Tracing replacements in an antibody Fv against HypC/HupF

The target was the bacterial hydrogenase assembly chaperone HypC/HupF.

Target sequence: MCIAVPMKIVELNYPMAICEAKGVRREVNLMLLDESNVKVGDYVVVHVGTAIEVIREEEAKKIWELYEEIEALLEEG

Starting Fv, with VH and VL each numbered sequentially: VH: QVQLVQSGAEVKKPGSSVKVSCKASGGTFSYYSYHWVRQAPGQGLEWIGRIAVDVDTVNYNQKFKGRATITADKSTSTAYMELSSLRSEDTAVYYCARPSEPGDVVLDYWGQGTLVTVSS VL: QIQLTQSPSSLSASVGDRVTITCSASSSVSEIYWYQQKPGKAPKAWIYYTSNLASGVPSRFSGSGSGTDYTLTISSLQPEDFATYYCQQISITTDTFGGGTKVEIK

Predicted complex (target, then binder):
């Protein structure tokens, strides 16, 4: 199941980063984003190891809340 | 199934070079980073470097910068590690490895290893 | 560059013993990964994110730690646990393995 998830950049060596979400660290490709628009601490939306968009922290939290809600409903189904 | 199949054992003279191949199957080759790790007889694991195939970006252990060259060929799904100016201390089993999922950092899949013997 | 120091480098223990292996980092790290290696075999991922057991790893194994100090513990050593254990940390530029701890039968 390939879904796009928000993650926080915690280490940066453009075009690569280490990003973190929910206690999990992953290597992320930032090539689709402008180097001037990314820094440690930013939130990005990640799909199949690649960041596609920079988003705000508030948006990242809302997206995660939605996904966790959907996951709970699918487990009941 | 994921498989990493490495080239066969080699015997080399000091001062020469060796190029070890690692052919990957299972999954999309370009989605992963491929790591090279060596182990001298009776010794511990030593990380050489990794290539992020999709962006063609390589990171090296500083110890091997200038001697190690890591590349990948997307058309053959094969990663390579070349080590130049060989010396007896480079005698080791050389492993390639990759994580299970794109972006993972834990090395779940390992090749069978390639023994490189450097002797005069 | 972060260095990882494992202690002890080797140990001898009997079946049933409690075994603790340490991994100390030269500066603070976010988490540590552990690998098990048996002679003539490639390493196997054993513990990830400091404390999460890989699939199929028996519950007698545990991992803990934070900052610079991490441990792998085997609560009651079994014959199949005799192996060398390596810790690992990762960063965006380099990965580092500890020197390994060989666990042998007494």
């Amino acid at each position: 199941m390939c879904i796009a998830v928000p993650m926080k950049i915690v280490e940066l060596n453009y075009p690569m980063a280490i990003c973190e979400a929910k206690g999990v660290r992953r290597e992320v490709n930032l090539m689709l984003l402008d180097e001037s628009n990314v820094k440690v601490g930013d939130y990005v939306v990640v799909h199949v190891g690649t960041a596609i968009e920079v988003i705000r922290e508030e948006e990242a939290k809302k997206i995660w809340e939605l996904y966790e809600e959907i996951e709970a409903l699918l487990e009941e189904g | 199934q994921v498989q990493l199949v490495q080239s066969g054992a080699e015997v080399k003279k000091p001062g020469s070079s060796v190029k070890v191949s690692c052919k990957a199957s299972g999954g999309t080759f370009s989605y992963y980073s491929y790591h090279w790790v060596r182990q001298a007889p009776g010794q511990g694991l030593e990380w050489i470097g990794r290539i992020a195939v999709d962006v063609d970006t390589v990171n090296y252990n500083q110890k091997f910068k200038g001697r190690a060259t890591i590349t990948a060929d997307k058309s053959t799904s094969t990663a390579y590690m070349e080590l130049s100016s060989l010396r007896s201390e480079d005698t080791a089993v050389y492993y390639c490895a990759r994580p299970s999922e794109p972006g993972d950092v834990v090395l779940d899949y390992w090749g069978q290893g390639t023994l490189v013997t450097v002797s005069s | 560059q972060i260095q990882l120091t494992q202690s002890p480098s080797s140990l001898s223990a009997s079946v049933g013993d409690r075994v603790t292996i340490t991994c100390s980092a030269s500066s603070s790290v976010s988490e540590i990964y552990w690998y098990q290696q048996k002679p003539g075999k490639a390493p196997k991922a054993w513990i990830y994110y400091t404390s999460n057991l890989a699939s199929g790893v028996p519950s007698r194994f545990s991992g803990s730690g934070s900052g610079t100090d991490y441990t792998l513990t085997i609560s009651s050593l079994q014959p199949e646990d005799f192996a060398t254990y390596y810790c690992q940390q990762i960063s965006i530029t380099t990965d580092t393995f500890g020197g390994g701890t060989k666990v042998e039968i007494k």

All structures here were computed, and every effect on binding is a prediction drawn from them, not a measurement.

The first mutant combined VH P102I with VL S91Y, and it was predicted to bind far worse than the starting design. VH Pro102, in CDR-H3, had rested against target Val48, while VL Ser91, in CDR-L3, had only grazed target Glu11 and Ile18. The mutant could not be placed reliably on the target, so its contacts were unknown. Losing the proline ring may have loosened the loop, or tyrosine may have been too large for the serine's space. The starting design remained the current lead.

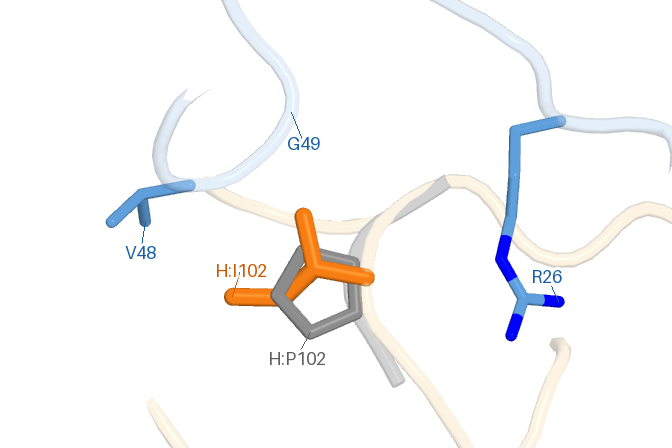
VH P102I beside target Arg26, Val48 and Gly49, with the old side chain in gray, the new one in orange and target residues in blue. Each close-up shows one of several predicted models, with close polar atoms joined by dashes; the text goes by what most predictions agree on, which may be fewer bonds.

Pairing VH D104K with VL I92Y gave a mutant that ranked lower than the current lead. VH Asp104, in CDR-H3, had formed a salt bridge with target Arg26. VL Ile92, in CDR-L3, had made a backbone hydrogen bond to target Glu11 and nestled against target Glu11, Leu12, Asn13, Met16, Ala17 and Ile18. No dependable complex emerged. Lysine would put a positive charge near an arginine, and tyrosine might not fit where isoleucine had, so either could have been responsible. Neither was kept.

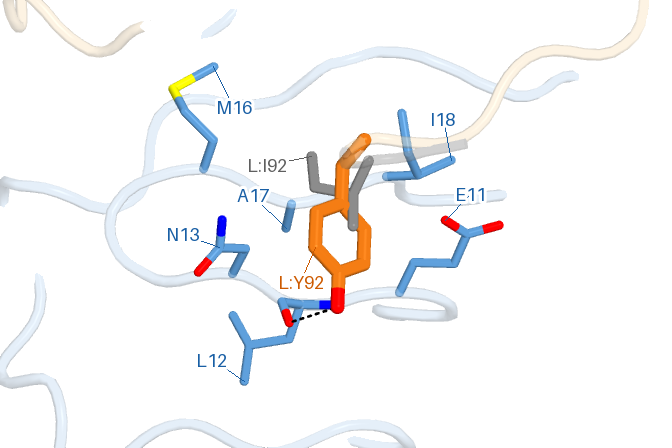
VL I92Y among target Glu11, Leu12, Asn13, Met16, Ala17 and Ile18.

VL Y49F, in CDR-L2, left predicted binding about the same. Phenylalanine lay against target Val24 as tyrosine had, suggesting that the hydroxyl contributed little. Elsewhere, VL Glu31 lost its salt bridge to target Arg25 with no evident net cost. The current lead was unchanged.

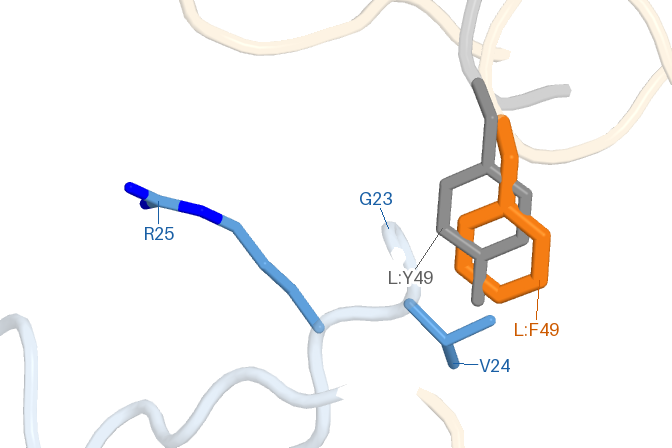
VL Y49F next to target Gly23, Val24 and Arg25.

With VL S91R and VL I92Y together, the Fv became a far poorer predicted binder. These neighbouring replacements put large side chains where a serine had lightly touched the target and an isoleucine had covered the patch around target Met16 and Ile18. The new binding arrangement was too uncertain to read. Arginine could in principle pair with target Glu11, but a complementary charge helps only if there is room for it, and crowding in CDR-L3 was a plausible explanation. Both replacements were dropped.

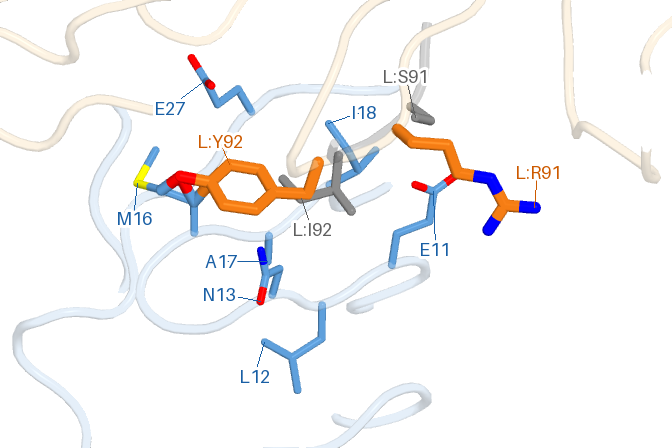
VL S91R and VL I92Y with target Glu11 to Asn13, Met16 to Ile18, and Glu27.

The next mutant carried VH G103R and VH V105N, both in CDR-H3, and ranked far lower than the current lead. VH Gly103 had shared a backbone-to-backbone hydrogen bond with target Glu27, and VH Val105 had leaned on target Arg26. There was no trustworthy model of the new interface. Glycine lets main chains approach closely and adopts angles that other residues resist, so arginine may have disrupted that bond. Asparagine may also have been a poor substitute for valine's nonpolar surface. The pair was discarded with its effects unseparated.

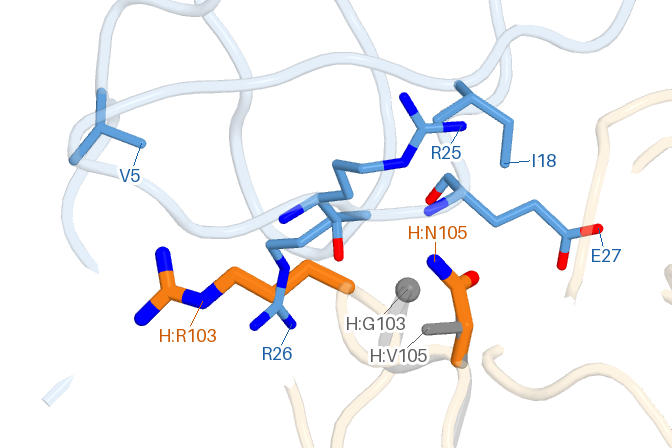
VH G103R and VH V105N laid onto the earlier design's pose, near target Val5, Ile18, Arg25, Arg26 and Glu27.

When VH D104S was combined with VL Y49T, the modelled interface improved. VH Ser104 only brushed target Arg26, giving up the aspartate's salt bridge, but VH Glu101 now formed a bridge to that arginine. VL Thr49 gave up the tyrosine's contact with target Val24 and just reached target Gly23. Both positions therefore touched the target less than before. One reading was that removing the aspartate freed the arginine for a better-placed acid, although the smaller VL residue might also have helped. This mutant became the current lead, and both replacements were carried forward.

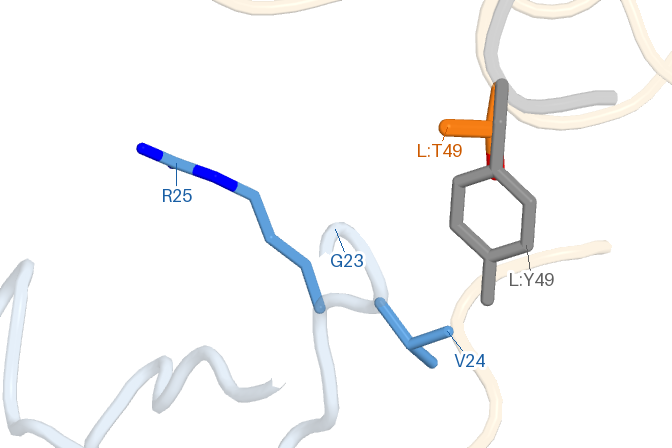
VL Y49T alongside target Gly23, Val24 and Arg25.

The mutant with VL S91G was predicted to bind more weakly than the current lead. Glycine skimmed target Glu11 and Ile18 much as serine had, and VL Thr93 even gained a contact with target Asn13, so the contacts did not explain the loss. Glycine may have made CDR-L3 too flexible next to the closely fitted VL Ile92. Serine was retained.

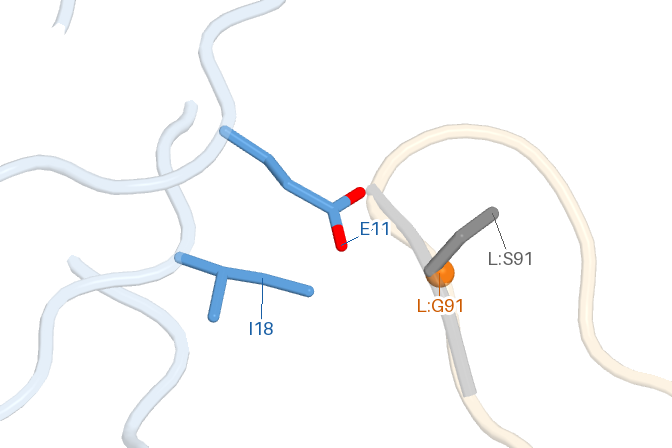
VL S91G facing target Glu11 and Ile18.

VH N59L, in CDR-H2, made no appreciable difference to the ranking. Leucine, like asparagine, sat at the edge of the interface with only a glancing touch on target Asn13. Nearby, VH Thr57 came into contact with target Pro15. Since a polar and a nonpolar side chain fared alike, the position seemed to matter little, and the replacement was not adopted.

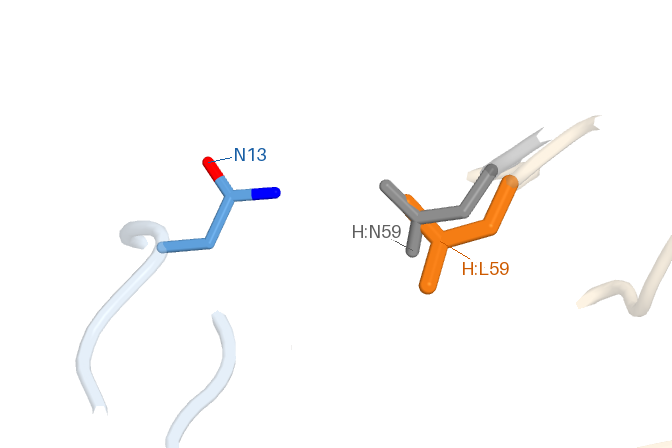
VH N59L near target Asn13.

Introducing VH V55L along with VH E101D made the modelled interface deteriorate sharply. VH Val55, in CDR-H2, had sat against a nonpolar patch of target Pro15, Met16 and Met31, and VH Glu101 had held the salt bridge to target Arg26. The mutant found no convincing position on the target. Both replacements preserved chemical character but altered reach: leucine may have been too long for the patch, and aspartate too short for the arginine. The current lead stood.

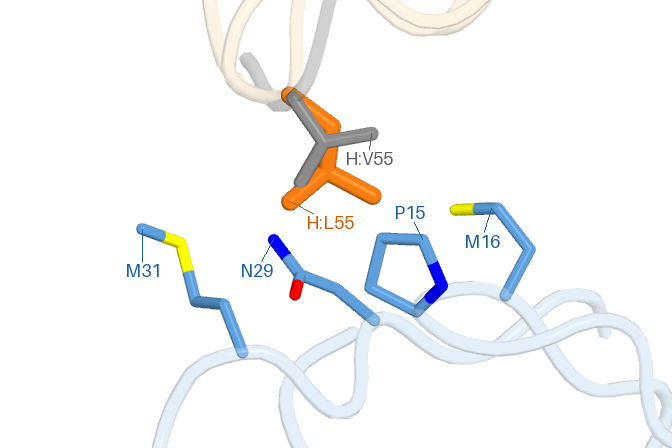
VH V55L with target Pro15, Met16, Asn29 and Met31.

A mutant bearing only VH V55P was predicted to bind more tightly. Proline kept the valine's contacts with target Pro15, Met16 and Met31 and added one with target Asn29. The hydrogen bond from VH Asp54 to target Asn29 gave way to one involving the backbone, and VH Thr57 settled against target Pro15. That last contact had also appeared with VH N59L without benefit, so it was unlikely to explain the gain alone. More probably, the compact ring suited the nonpolar patch while holding CDR-H2 in a useful shape. VH V55P was carried into the current lead.

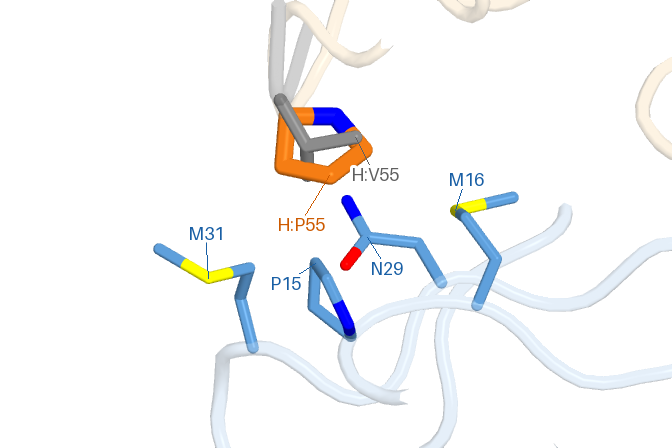
VH V55P with target Pro15, Met16, Asn29 and Met31.

VH D54A together with VH T57Y ranked about level with the current lead. VH Ala54 lost the backbone hydrogen bond to target Asn29 and made only slight contact with target Asn29 and Met31. Where threonine had touched target Pro15, VH Tyr57 spread across target Asn13, Pro15 and Met16 and hydrogen-bonded to the asparagine. Meanwhile, VL Ile92 lost contact with target Leu12. The gains and losses may have cancelled, and the mutant was set aside.

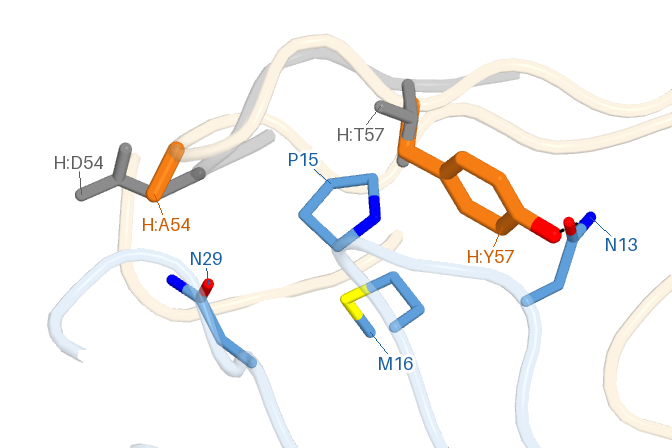
VH D54A and VH T57Y beside target Asn13, Pro15, Met16 and Asn29.

On its own, VH T57Y was also predicted to bind about as well as the current lead. The tyrosine made the same hydrogen bond and broad contacts, VH Val105 reached target Glu27, and VL Ile92 again drew away from target Leu12. The larger ring thus appeared to gain contacts at some expense to another residue sharing that surface. Comparison with the previous mutant also suggested that VH D54A was roughly neutral in this setting. VH Thr57 stayed.

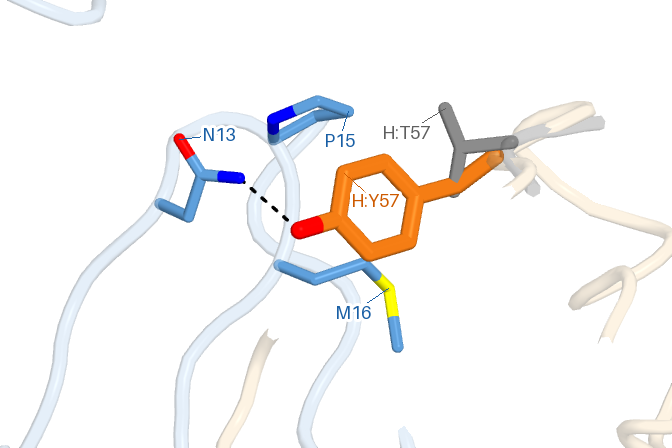
VH T57Y beside target Asn13, Pro15 and Met16.

The combination of VH R50Y and VL S91R was predicted to bind much more weakly. VH Arg50, in CDR-H2, had formed a salt bridge with target Glu27, which a neutral tyrosine could not reproduce. VL S91R again placed a long, charged side chain where serine had only just met target Glu11 and Ile18. The complex was too uncertain to supply contacts. Because VL S91R had already appeared in another large loss, the missing salt bridge could not be assigned all the blame. Neither replacement went forward.

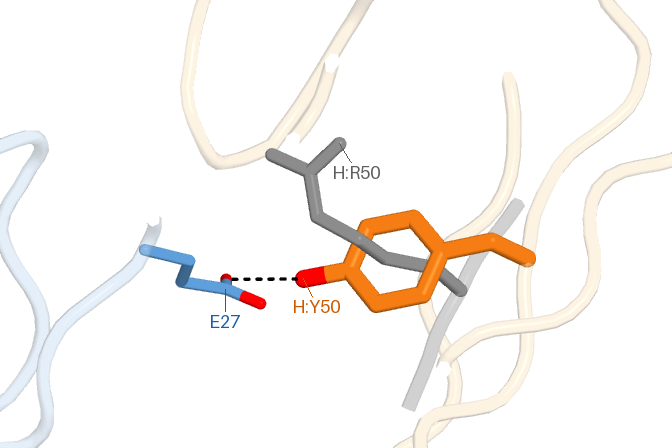
VH R50Y opposite target Glu27.

VH E101D plus VL I92L produced a poorer predicted binder than the current lead. The shorter VH Asp101 scarcely reached target Arg26 and lost the salt bridge, although VH Pro102 gained a backbone hydrogen bond to that arginine. VL Leu92 preserved the isoleucine's backbone bond to target Glu11 and touched the same target residues. The lost bridge was the more visible explanation, but a subtler cost from leucine's different branching could not be excluded. The current lead kept its glutamate and isoleucine.

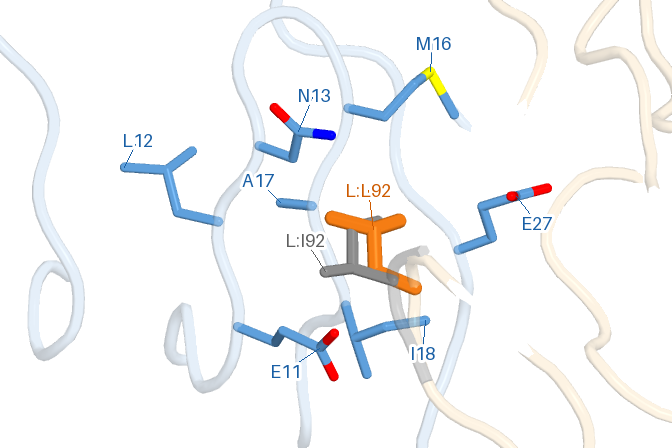
VL I92L among target Glu11 to Asn13, Met16 to Ile18, and Glu27.

A mutant joining VH D54A to VL E31S ranked higher than the current lead. VH Ala54 again traded the backbone hydrogen bond to target Asn29 for faint contact with target Asn29 and Met31. In CDR-L1, VL Glu31 had lain against target Arg25 and formed a salt bridge with it, whereas serine made no lasting target contact. VH Pro102 gained the backbone hydrogen bond to target Arg26, this time with the VH Glu101 bridge intact. The contacts explained the gain only in part. Acidic groups pay a price for shedding water, and these may not have repaid it. The earlier neutrality of VH D54A pointed tentatively to VL E31S, but that replacement was never tested alone. Both entered the current lead.

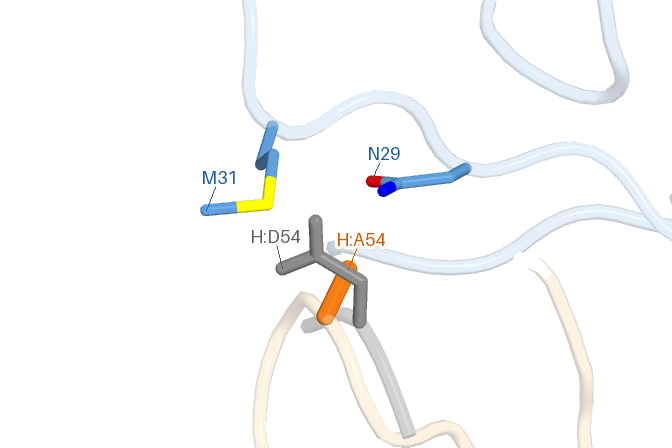
VH D54A near target Asn29 and Met31.

With VH P102Y and VL I92H, predicted binding became far worse. VH Pro102 had supplied both the backbone bond to target Arg26 and the contact with target Val48, and VL Ile92 had covered the surface around target Leu12, Met16 and Ile18. No reliable bound structure was obtained. Tyrosine would remove the proline's restraint on CDR-H3, and histidine would set a polar ring on a largely nonpolar patch, so either might have unsettled the interface. Both were rejected.

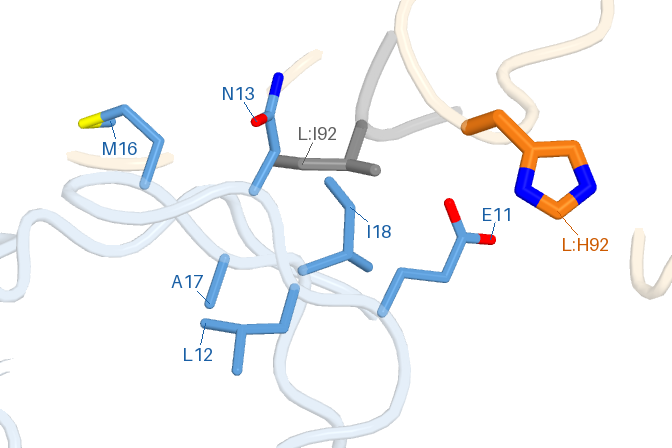
VL I92H laid onto the earlier design's pose, with target Glu11, Leu12, Asn13, Met16, Ala17 and Ile18.

The best design overall carried VH D54A, V55P and D104S with VL E31S and Y49T. It was predicted to bind far better than the starting Fv, and its interface was modelled with confidence.

Final sequence: VH: QVQLVQSGAEVKKPGSSVKVSCKASGGTFSYYSYHWVRQAPGQGLEWIGRIAVAPDTVNYNQKFKGRATITADKSTSTAYMELSSLRSEDTAVYYCARPSEPGSVVLDYWGQGTLVTVSS VL: QIQLTQSPSSLSASVGDRVTITCSASSSVSSIYWYQQKPGKAPKAWIYTTSNLASGVPSRFSGSGSGTDYTLTISSLQPEDFATYYCQQISITTDTFGGGTKVEIK

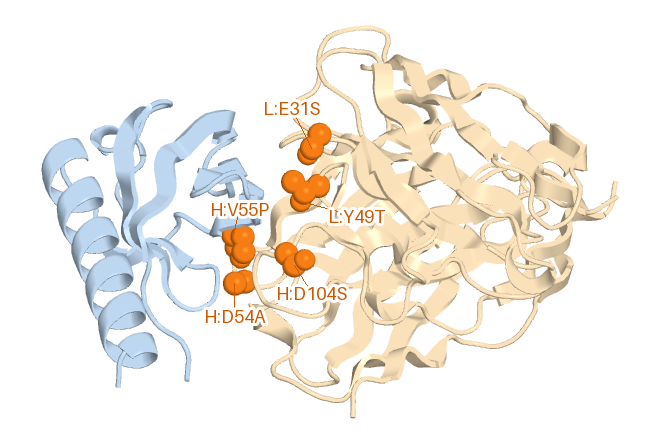
The whole final complex, with the target in pale blue, the binder in pale orange and the side chains that differ from the start as orange spheres.

Taken together, the predictions favored a binder that held target Arg25, Arg26 and Glu27 through well-placed polar contacts. VL Ser30 hydrogen-bonded to target Arg25. Target Arg26 was met by the long acidic side chain of VH Glu101, a backbone bond from VH Pro102 and the nonpolar VH Val105. Target Glu27 was met by the positive VH Arg50, by VH Ser33 and by the backbone of VH Gly103. Around this centre, the predictions favored compact nonpolar residues: VL Ile92 on the patch around target Met16 and Ile18, VH Pro55 on target Pro15, Met16 and Met31, and VH Pro102, which shared target Val48 with VH Tyr31.

At VH 54 and 104 and VL 31 and 49, small neutral side chains were favored in the pairs tested, even at the cost of direct contacts, while a larger residue at VH 57 or a nonpolar one at VH 59 brought no predicted gain. VL 91 fared best as serine, with glycine ranking lower. The other changes to avoid, with the caution that they were seen only in pairs, were bulky residues at VL 91, aromatic rings at VL 92, leucine at VH 55, a shorter acid at VH 101, a positive charge at VH 104, and loss of VH Arg50, Pro102, Gly103 or Val105.